User: The target is a tetratricopeptide repeat protein from Cryobacterium: MHEWTRLAAYARQHRGKVYFDQGNFDGALADFTAAVFLREKDGADADELDSSLLAVAVVESHIAARGLPA

The starting binder is a nanobody: EVQLVESGGGLVQPGGSLRLSCAASGFSFLGYFMSWVRQAPGKGLEWVATISDDSDLIDYVDSVKGRFTISRDNAKKSLYLQMNSLRAEDTAVYYCAKFGFYRSARRFDYRGQGTLVTVSS

In silico complex, binder last:
Amino acid sequence: MHEWTRLAAYARQHRGKVYFDQGNFDGALADFTAAVFLREKDGADADELDSSLLAVAVVESHIAARGLPA
Amino acid sequence: EVQLVESGGGLVQPGGSLRLSCAASGFSFLGYFMSWVRQAPGKGLEWVATISDDSDLIDYVDSVKGRFTISRDNAKKSLYLQMNSLRAEDTAVYYCAKFGFYRSARRFDYRGQGTLVTVSS
Repeated sequence: MHEWTRLAAYARQHRGKVYFDQGNFDGALADFTAAVFLREKDGADADELDSSLLAVAVVESHIAARGLPA
Repeated sequence: EVQLVESGGGLVQPGGSLRLSCAASGFSFLGYFMSWVRQAPGKGLEWVATISDDSDLIDYVDSVKGRFTISRDNAKKSLYLQMNSLRAEDTAVYYCAKFGFYRSARRFDYRGQGTLVTVSS
């Protein structure tokens, strides 16, 4: 797989963290999902893929809490 | 709440073309990868194509590469599938889906009725 795919996944993971810290959970979800997508295609090692999957799960929990009343 | 409404299916001859549309509502759309999935008569669900939120990441199942084009219009909260050079094996109900992962598995969150594409001589 291309080195550019690995760099693109890395870039998406890090921009996702920036969006997450800003409270932009929809943007963070998109970037972390992109990182998972690229790392699966690239055959990234389990630690890298698991990091992106964890980031998705964390963002999903924040999005779910956003829909709860008071 | 989340609604996905597919349209554009129909009966077409082999070699023909169709353009499918999906109207989304009840979620932000802009933060989500979107997919088309299909189910042929008597078969399981098959992934067809996925597009990222800003359209910079796109992938297709091998059987449709070069024939199908996925696209989206985020201002209209709409997803599209242009299908060219249609074959009998493309006959299926096509569903618009939110794409994501849950517990390390790919998930296709489809909720619409789908739109039937029949490719027949």

Where do they meet?

Advisor: On a helical surface of the target, where L29, A30, T33, A34, V36, F37, L38 and L53 form a mostly nonpolar patch, accompanied by charged R12, D26, E40 and K41. Numbering is sequential along each chain, with no antibody scheme. Every structure and outcome here is a prediction, not an experimental result.

User: Does D59W in the binder compromise recognition of the target?

Advisor: Yes, predicted recognition is compromised. D59 in CDR2 only grazes target F37 and K41, and the tryptophan design has no reliable placement. The ring may be too bulky here.

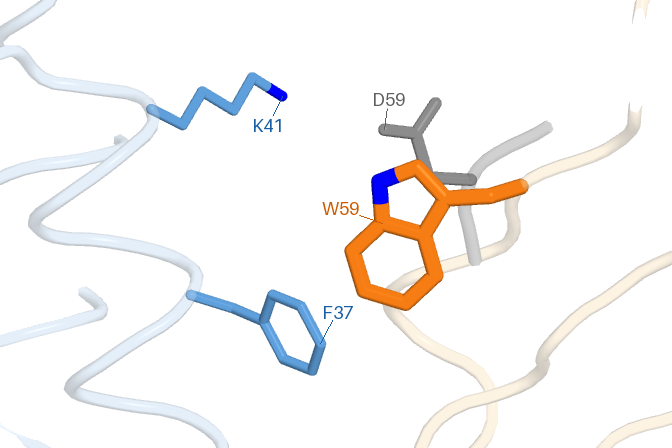
D59W is shown with the old side chain gray, the new one orange, and target F37 and K41 blue. The close-ups each come from a single predicted structure, whose polar contacts are dashed; the text follows the consensus of the predictions, so the two can differ.

User: Does G31L/F33Q make the association less stable?

Advisor: Yes, it is predicted to be less stable. In CDR1, G31 brushes target D26, L29 and A30, while F33 rests against target T33, A34 and F37. No convincing complex emerges, so crowding at 31 and loss of the ring at 33 are both possible causes.

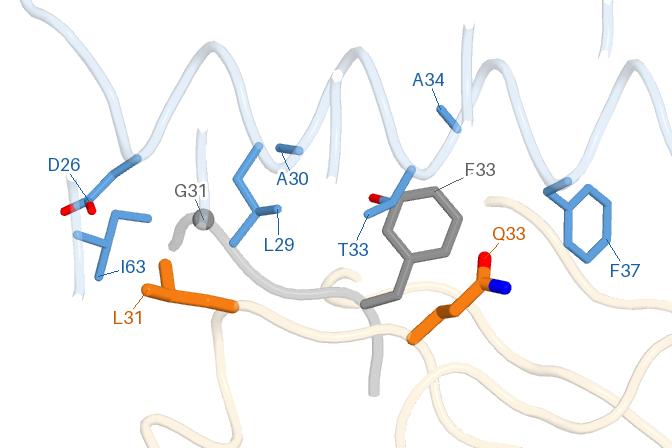
G31L/F33Q is shown with target residues including D26, A30, T33 and F37.

User: Does L57W hurt binding?

Advisor: Yes, it hurts predicted binding. L57 in CDR2 nestles against target A34, F37 and L38. With tryptophan the binder's position is uncertain, perhaps because that space suits something smaller.

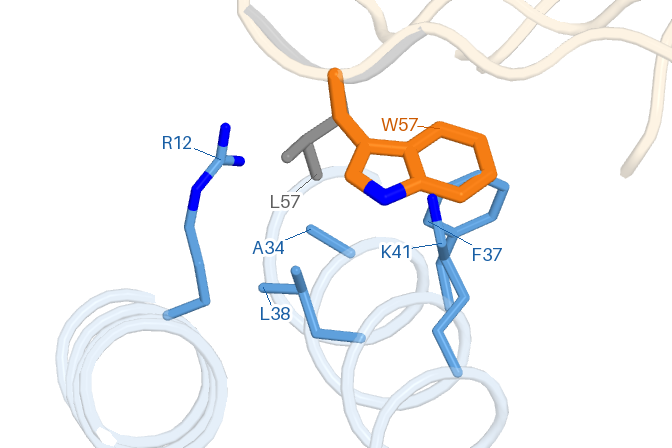
L57W is overlaid on the earlier pose beside target A34, F37 and L38.

User: Is F33W/D59V an upgrade over the current lead?

Advisor: No, it's a predicted sideways move, so the starting design stays. W33 keeps the old ring's contacts and hydrogen-bonds to the backbone of target A30, while V59 sits closer against target F37. Among other shifts, binder D53 gains a salt bridge to target R12 but nears the like-charged target D31, and binder L57 loses target A34 and F37. The gains and losses may cancel.

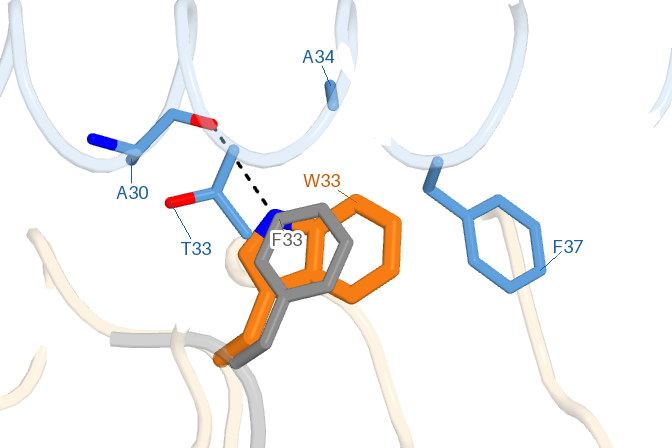
F33W is shown with target A30, T33, A34 and F37.

User: Is S28Y/F101N beneficial, detrimental or neutral?

Advisor: Detrimental, by prediction. S28 in CDR1 hardly reaches target D26, whereas F101 in CDR3 lies against target V36, E40 and L53. The new design cannot be placed confidently. Losing that ring is a plausible cause, though neither change is tested alone.

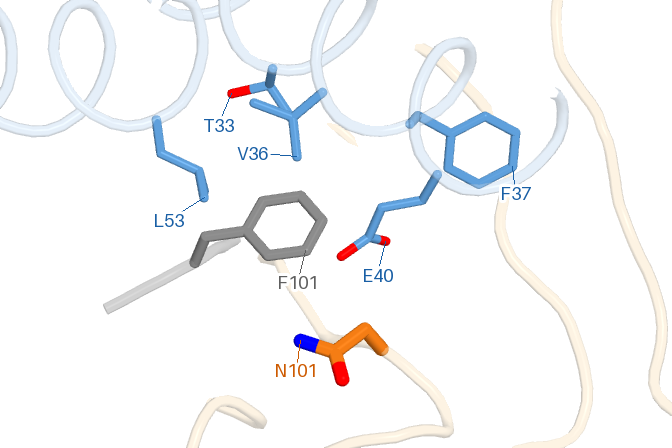
F101N is overlaid on the earlier pose beside target V36, E40 and L53.

User: Does F33K/F101K compromise recognition?

Advisor: Yes, modelled recognition suffers, and no dependable arrangement appears. Both binder rings cover largely nonpolar surface, where burying charged lysines is probably costly.

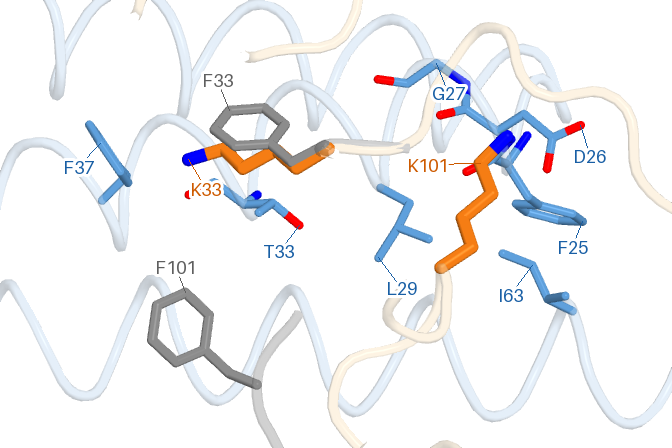
F33K/F101K is overlaid on the earlier pose with target residues including L29, T33 and F37.

User: Does R106F destabilize the association?

Advisor: Yes, the computed association is less stable. R106 in CDR3 forms a salt bridge with target E40, which phenylalanine cannot make. That loss may be why the new design finds no clear placement.

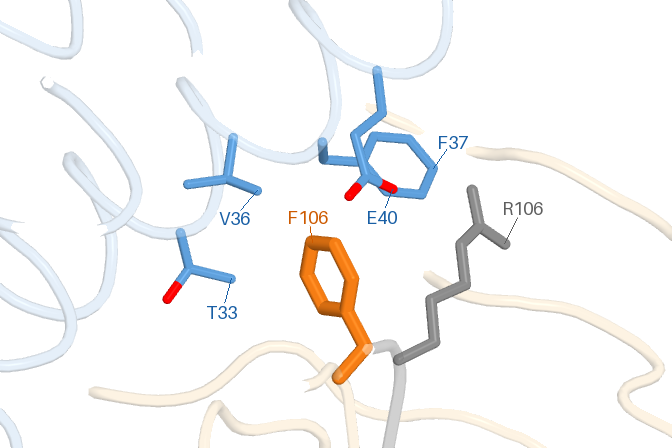
R106F is shown with target T33, V36, F37 and E40.

User: Does G31A/T50M hurt binding?

Advisor: No, it helps predicted binding greatly, and this design becomes the current lead. Where glycine made scant contact, A31 presses against target D26 and forms a backbone-to-backbone hydrogen bond with target A30. M50 in CDR2 meets target F37, as threonine did. Binder D53 also gains a salt bridge to target R12, and binder F101 trades target E40 for F37. Alanine may fill a small gap and steady the loop, but the two changes cannot be credited separately.

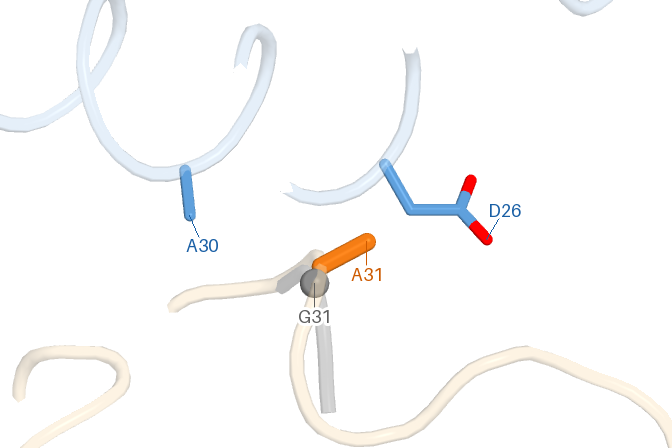
G31A is shown with target D26 and A30.

User: Is D59E an upgrade over that lead?

Advisor: Yes, it's a predicted upgrade and carries forward. Aspartate scarcely reached target F37 and K41, while glutamate lies against F37 and forms a salt bridge with K41. The charge is unchanged, so the extra methylene probably supplies the needed reach.

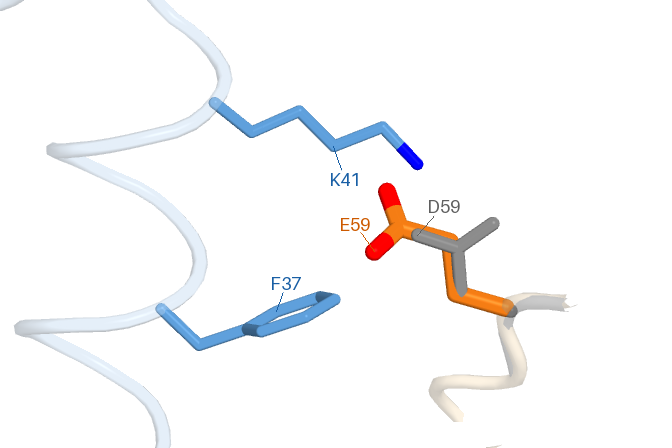
D59E is shown with target F37 and K41.

User: Choose one label for Y32I/F99S: beneficial, detrimental or neutral.

Advisor: Strongly detrimental in the prediction. Y32 in CDR1 leans on target L29, and F99 in CDR3 skims target F37. Without both rings there is no trustworthy complex. They may support loop shape as well as contact, though which matters more is unresolved.

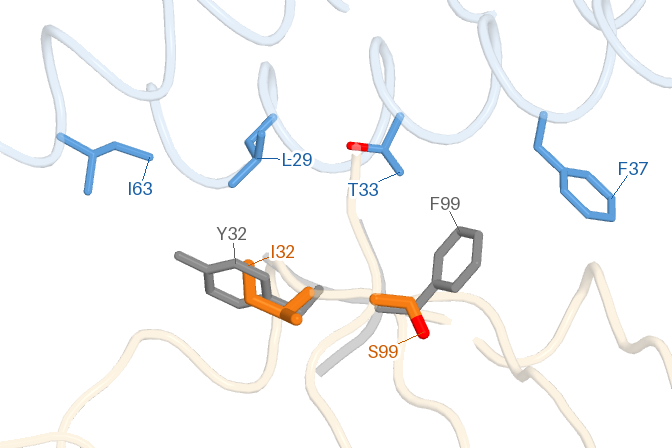
Y32I/F99S is shown with target residues including L29, T33 and F37.

User: Does D53P/R106A compromise recognition?

Advisor: Yes, predicted recognition is severely compromised. D53 in CDR2 pairs with target R12 and touches target A30, while R106 pairs with target E40 and touches target F37. The new design has no settled position, plausibly because both salt bridges are removed. Proline may also distort the loop.

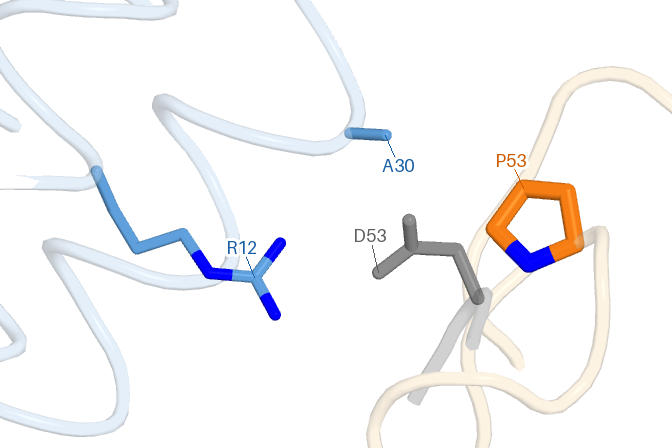
D53P is shown with target R12 and A30.

User: Does F99Y make the association less stable?

Advisor: Yes, it is expected to be less stable. Phenylalanine only skimmed target F37, and tyrosine settles against target T33, but binder F101 and R106 both lose contact with target F37. The added hydroxyl seems to disturb the rest of CDR3.

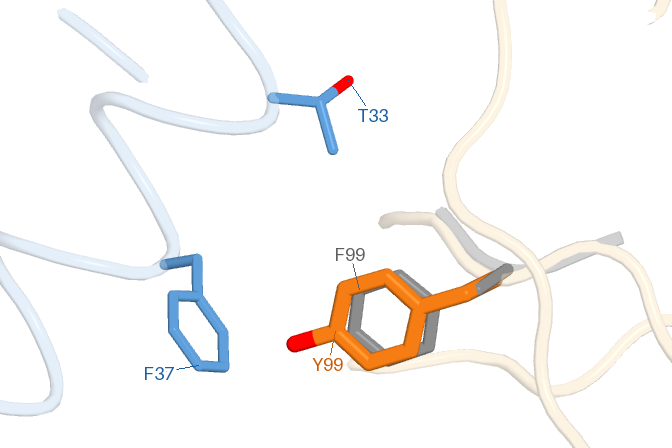
F99Y is shown with target T33 and F37.

User: Does M50D/F101Y hurt binding?

Advisor: No, it helps predicted binding, and both changes join the current lead. F101 touched target T33, V36 and F37. Y101 keeps the first two, reaches target L53 and E40, and hydrogen-bonds to E40. D50 gives up most of methionine's contact with target F37. Tyrosine's pairing of a ring with a hydrogen-bond donor is a plausible explanation, but its effect is not isolated.

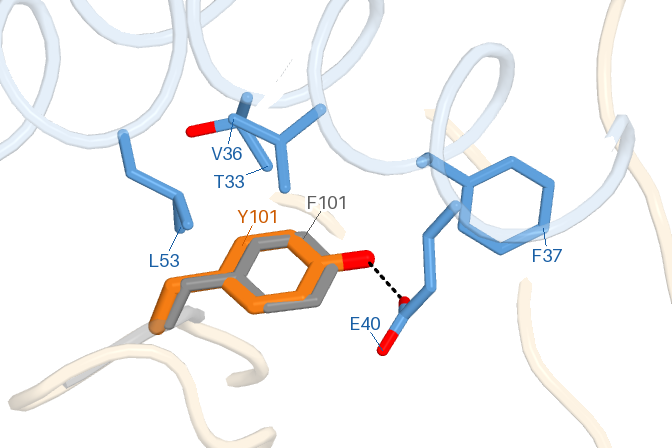
F101Y is shown with target T33, V36, F37, E40 and L53.

User: Is L57F/E59Y an upgrade over the current lead?

Advisor: No, it's a large predicted downgrade. F57 keeps target L38 and reaches target W4, but leaves target A34 and F37. Y59 still touches target F37 and K41, without the salt bridge. Binder R106 also approaches the like-charged target K41, and binder A31 loses its backbone hydrogen bond. Together, the larger rings may shift the whole interface.

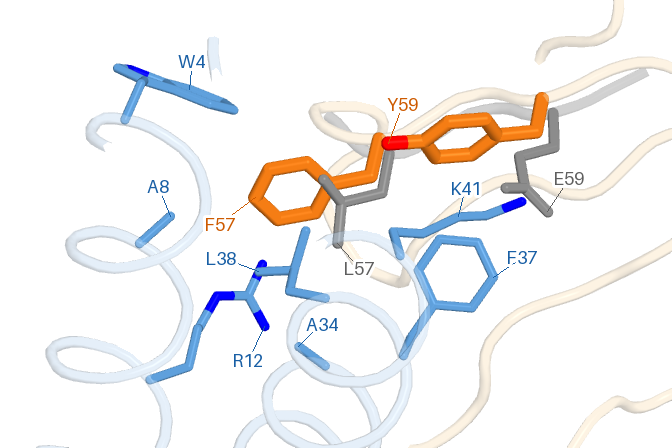
L57F/E59Y is shown with target residues including W4, A34, F37, L38 and K41.

User: Is D53S beneficial, detrimental or neutral?

Advisor: Detrimental, as modelled. Serine loses the salt bridge to target R12 and most of the contact with target A30, and binder A31 loses its backbone hydrogen bond. Binder D56 pairs with target R12 instead, apparently without making up the difference.

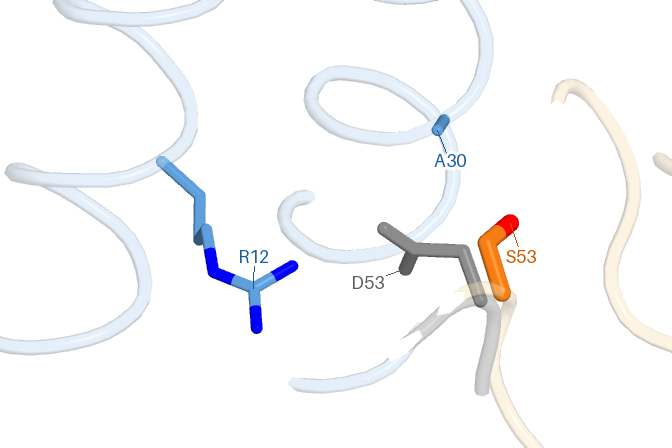
D53S is shown with target R12 and A30.

User: Does S28R/A31L compromise recognition?

Advisor: Yes, computed recognition falls sharply. In the current lead, S28 hydrogen-bonds to target D26, while A31 touches that residue and bonds to the backbone of target A30. The larger pair yields no reliable complex. Both designs with leucine at 31 fare worse, suggesting limited room, although each carries another change.

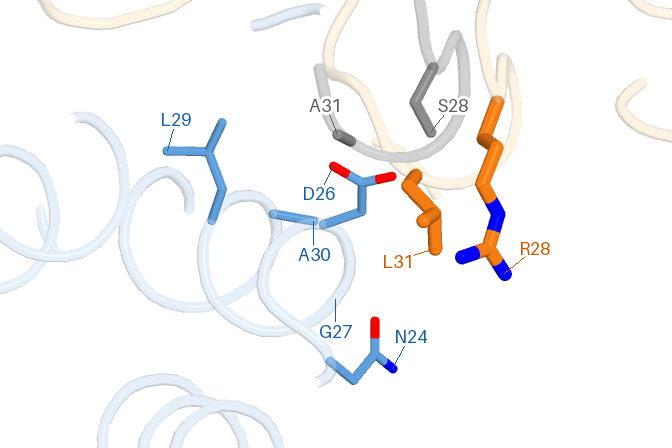
S28R/A31L is shown with target residues including D26, L29 and A30.

User: Which design is best overall?

Advisor: The one carrying G31A/T50D/D59E/F101Y, predicted to bind far better than the start: EVQLVESGGGLVQPGGSLRLSCAASGFSFLAYFMSWVRQAPGKGLEWVADISDDSDLIEYVDSVKGRFTISRDNAKKSLYLQMNSLRAEDTAVYYCAKFGYYRSARRFDYRGQGTLVTVSS

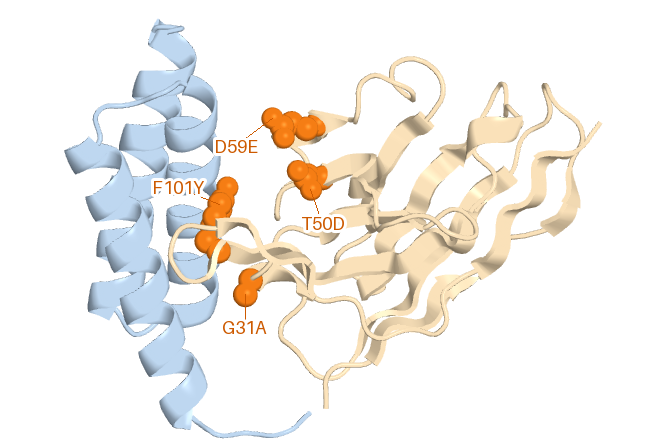
The whole final complex shows the target in pale blue and the binder in pale orange, with side chains that differ from the start as orange spheres.

User: What does this target want from a binder?

Advisor: The predictions favor a nonpolar center, with an aromatic at binder 33 over target T33, A34 and F37, and leucine at binder 57 against target A34, F37 and L38. They also favor keeping binder Y32 and F99, with Y101 covering target V36 and L53 while hydrogen-bonding to E40.

Around that center they favor matched charges: binder D53 and D54 with target R12, binder E59 with target K41, and binder R106 with target E40. Small binder residues, S28 and A31, suit the surface near target D26. The preference at binder 50 remains unclear, since it never changes alone.

On the binder, the predictions argue against bulk at 28 and 31, aromatics at 57 and 59, tyrosine at 99, polar nonaromatic residues at 33 and 101, and removing the charge at 53 or 106. Advice that rests only on paired changes is less certain.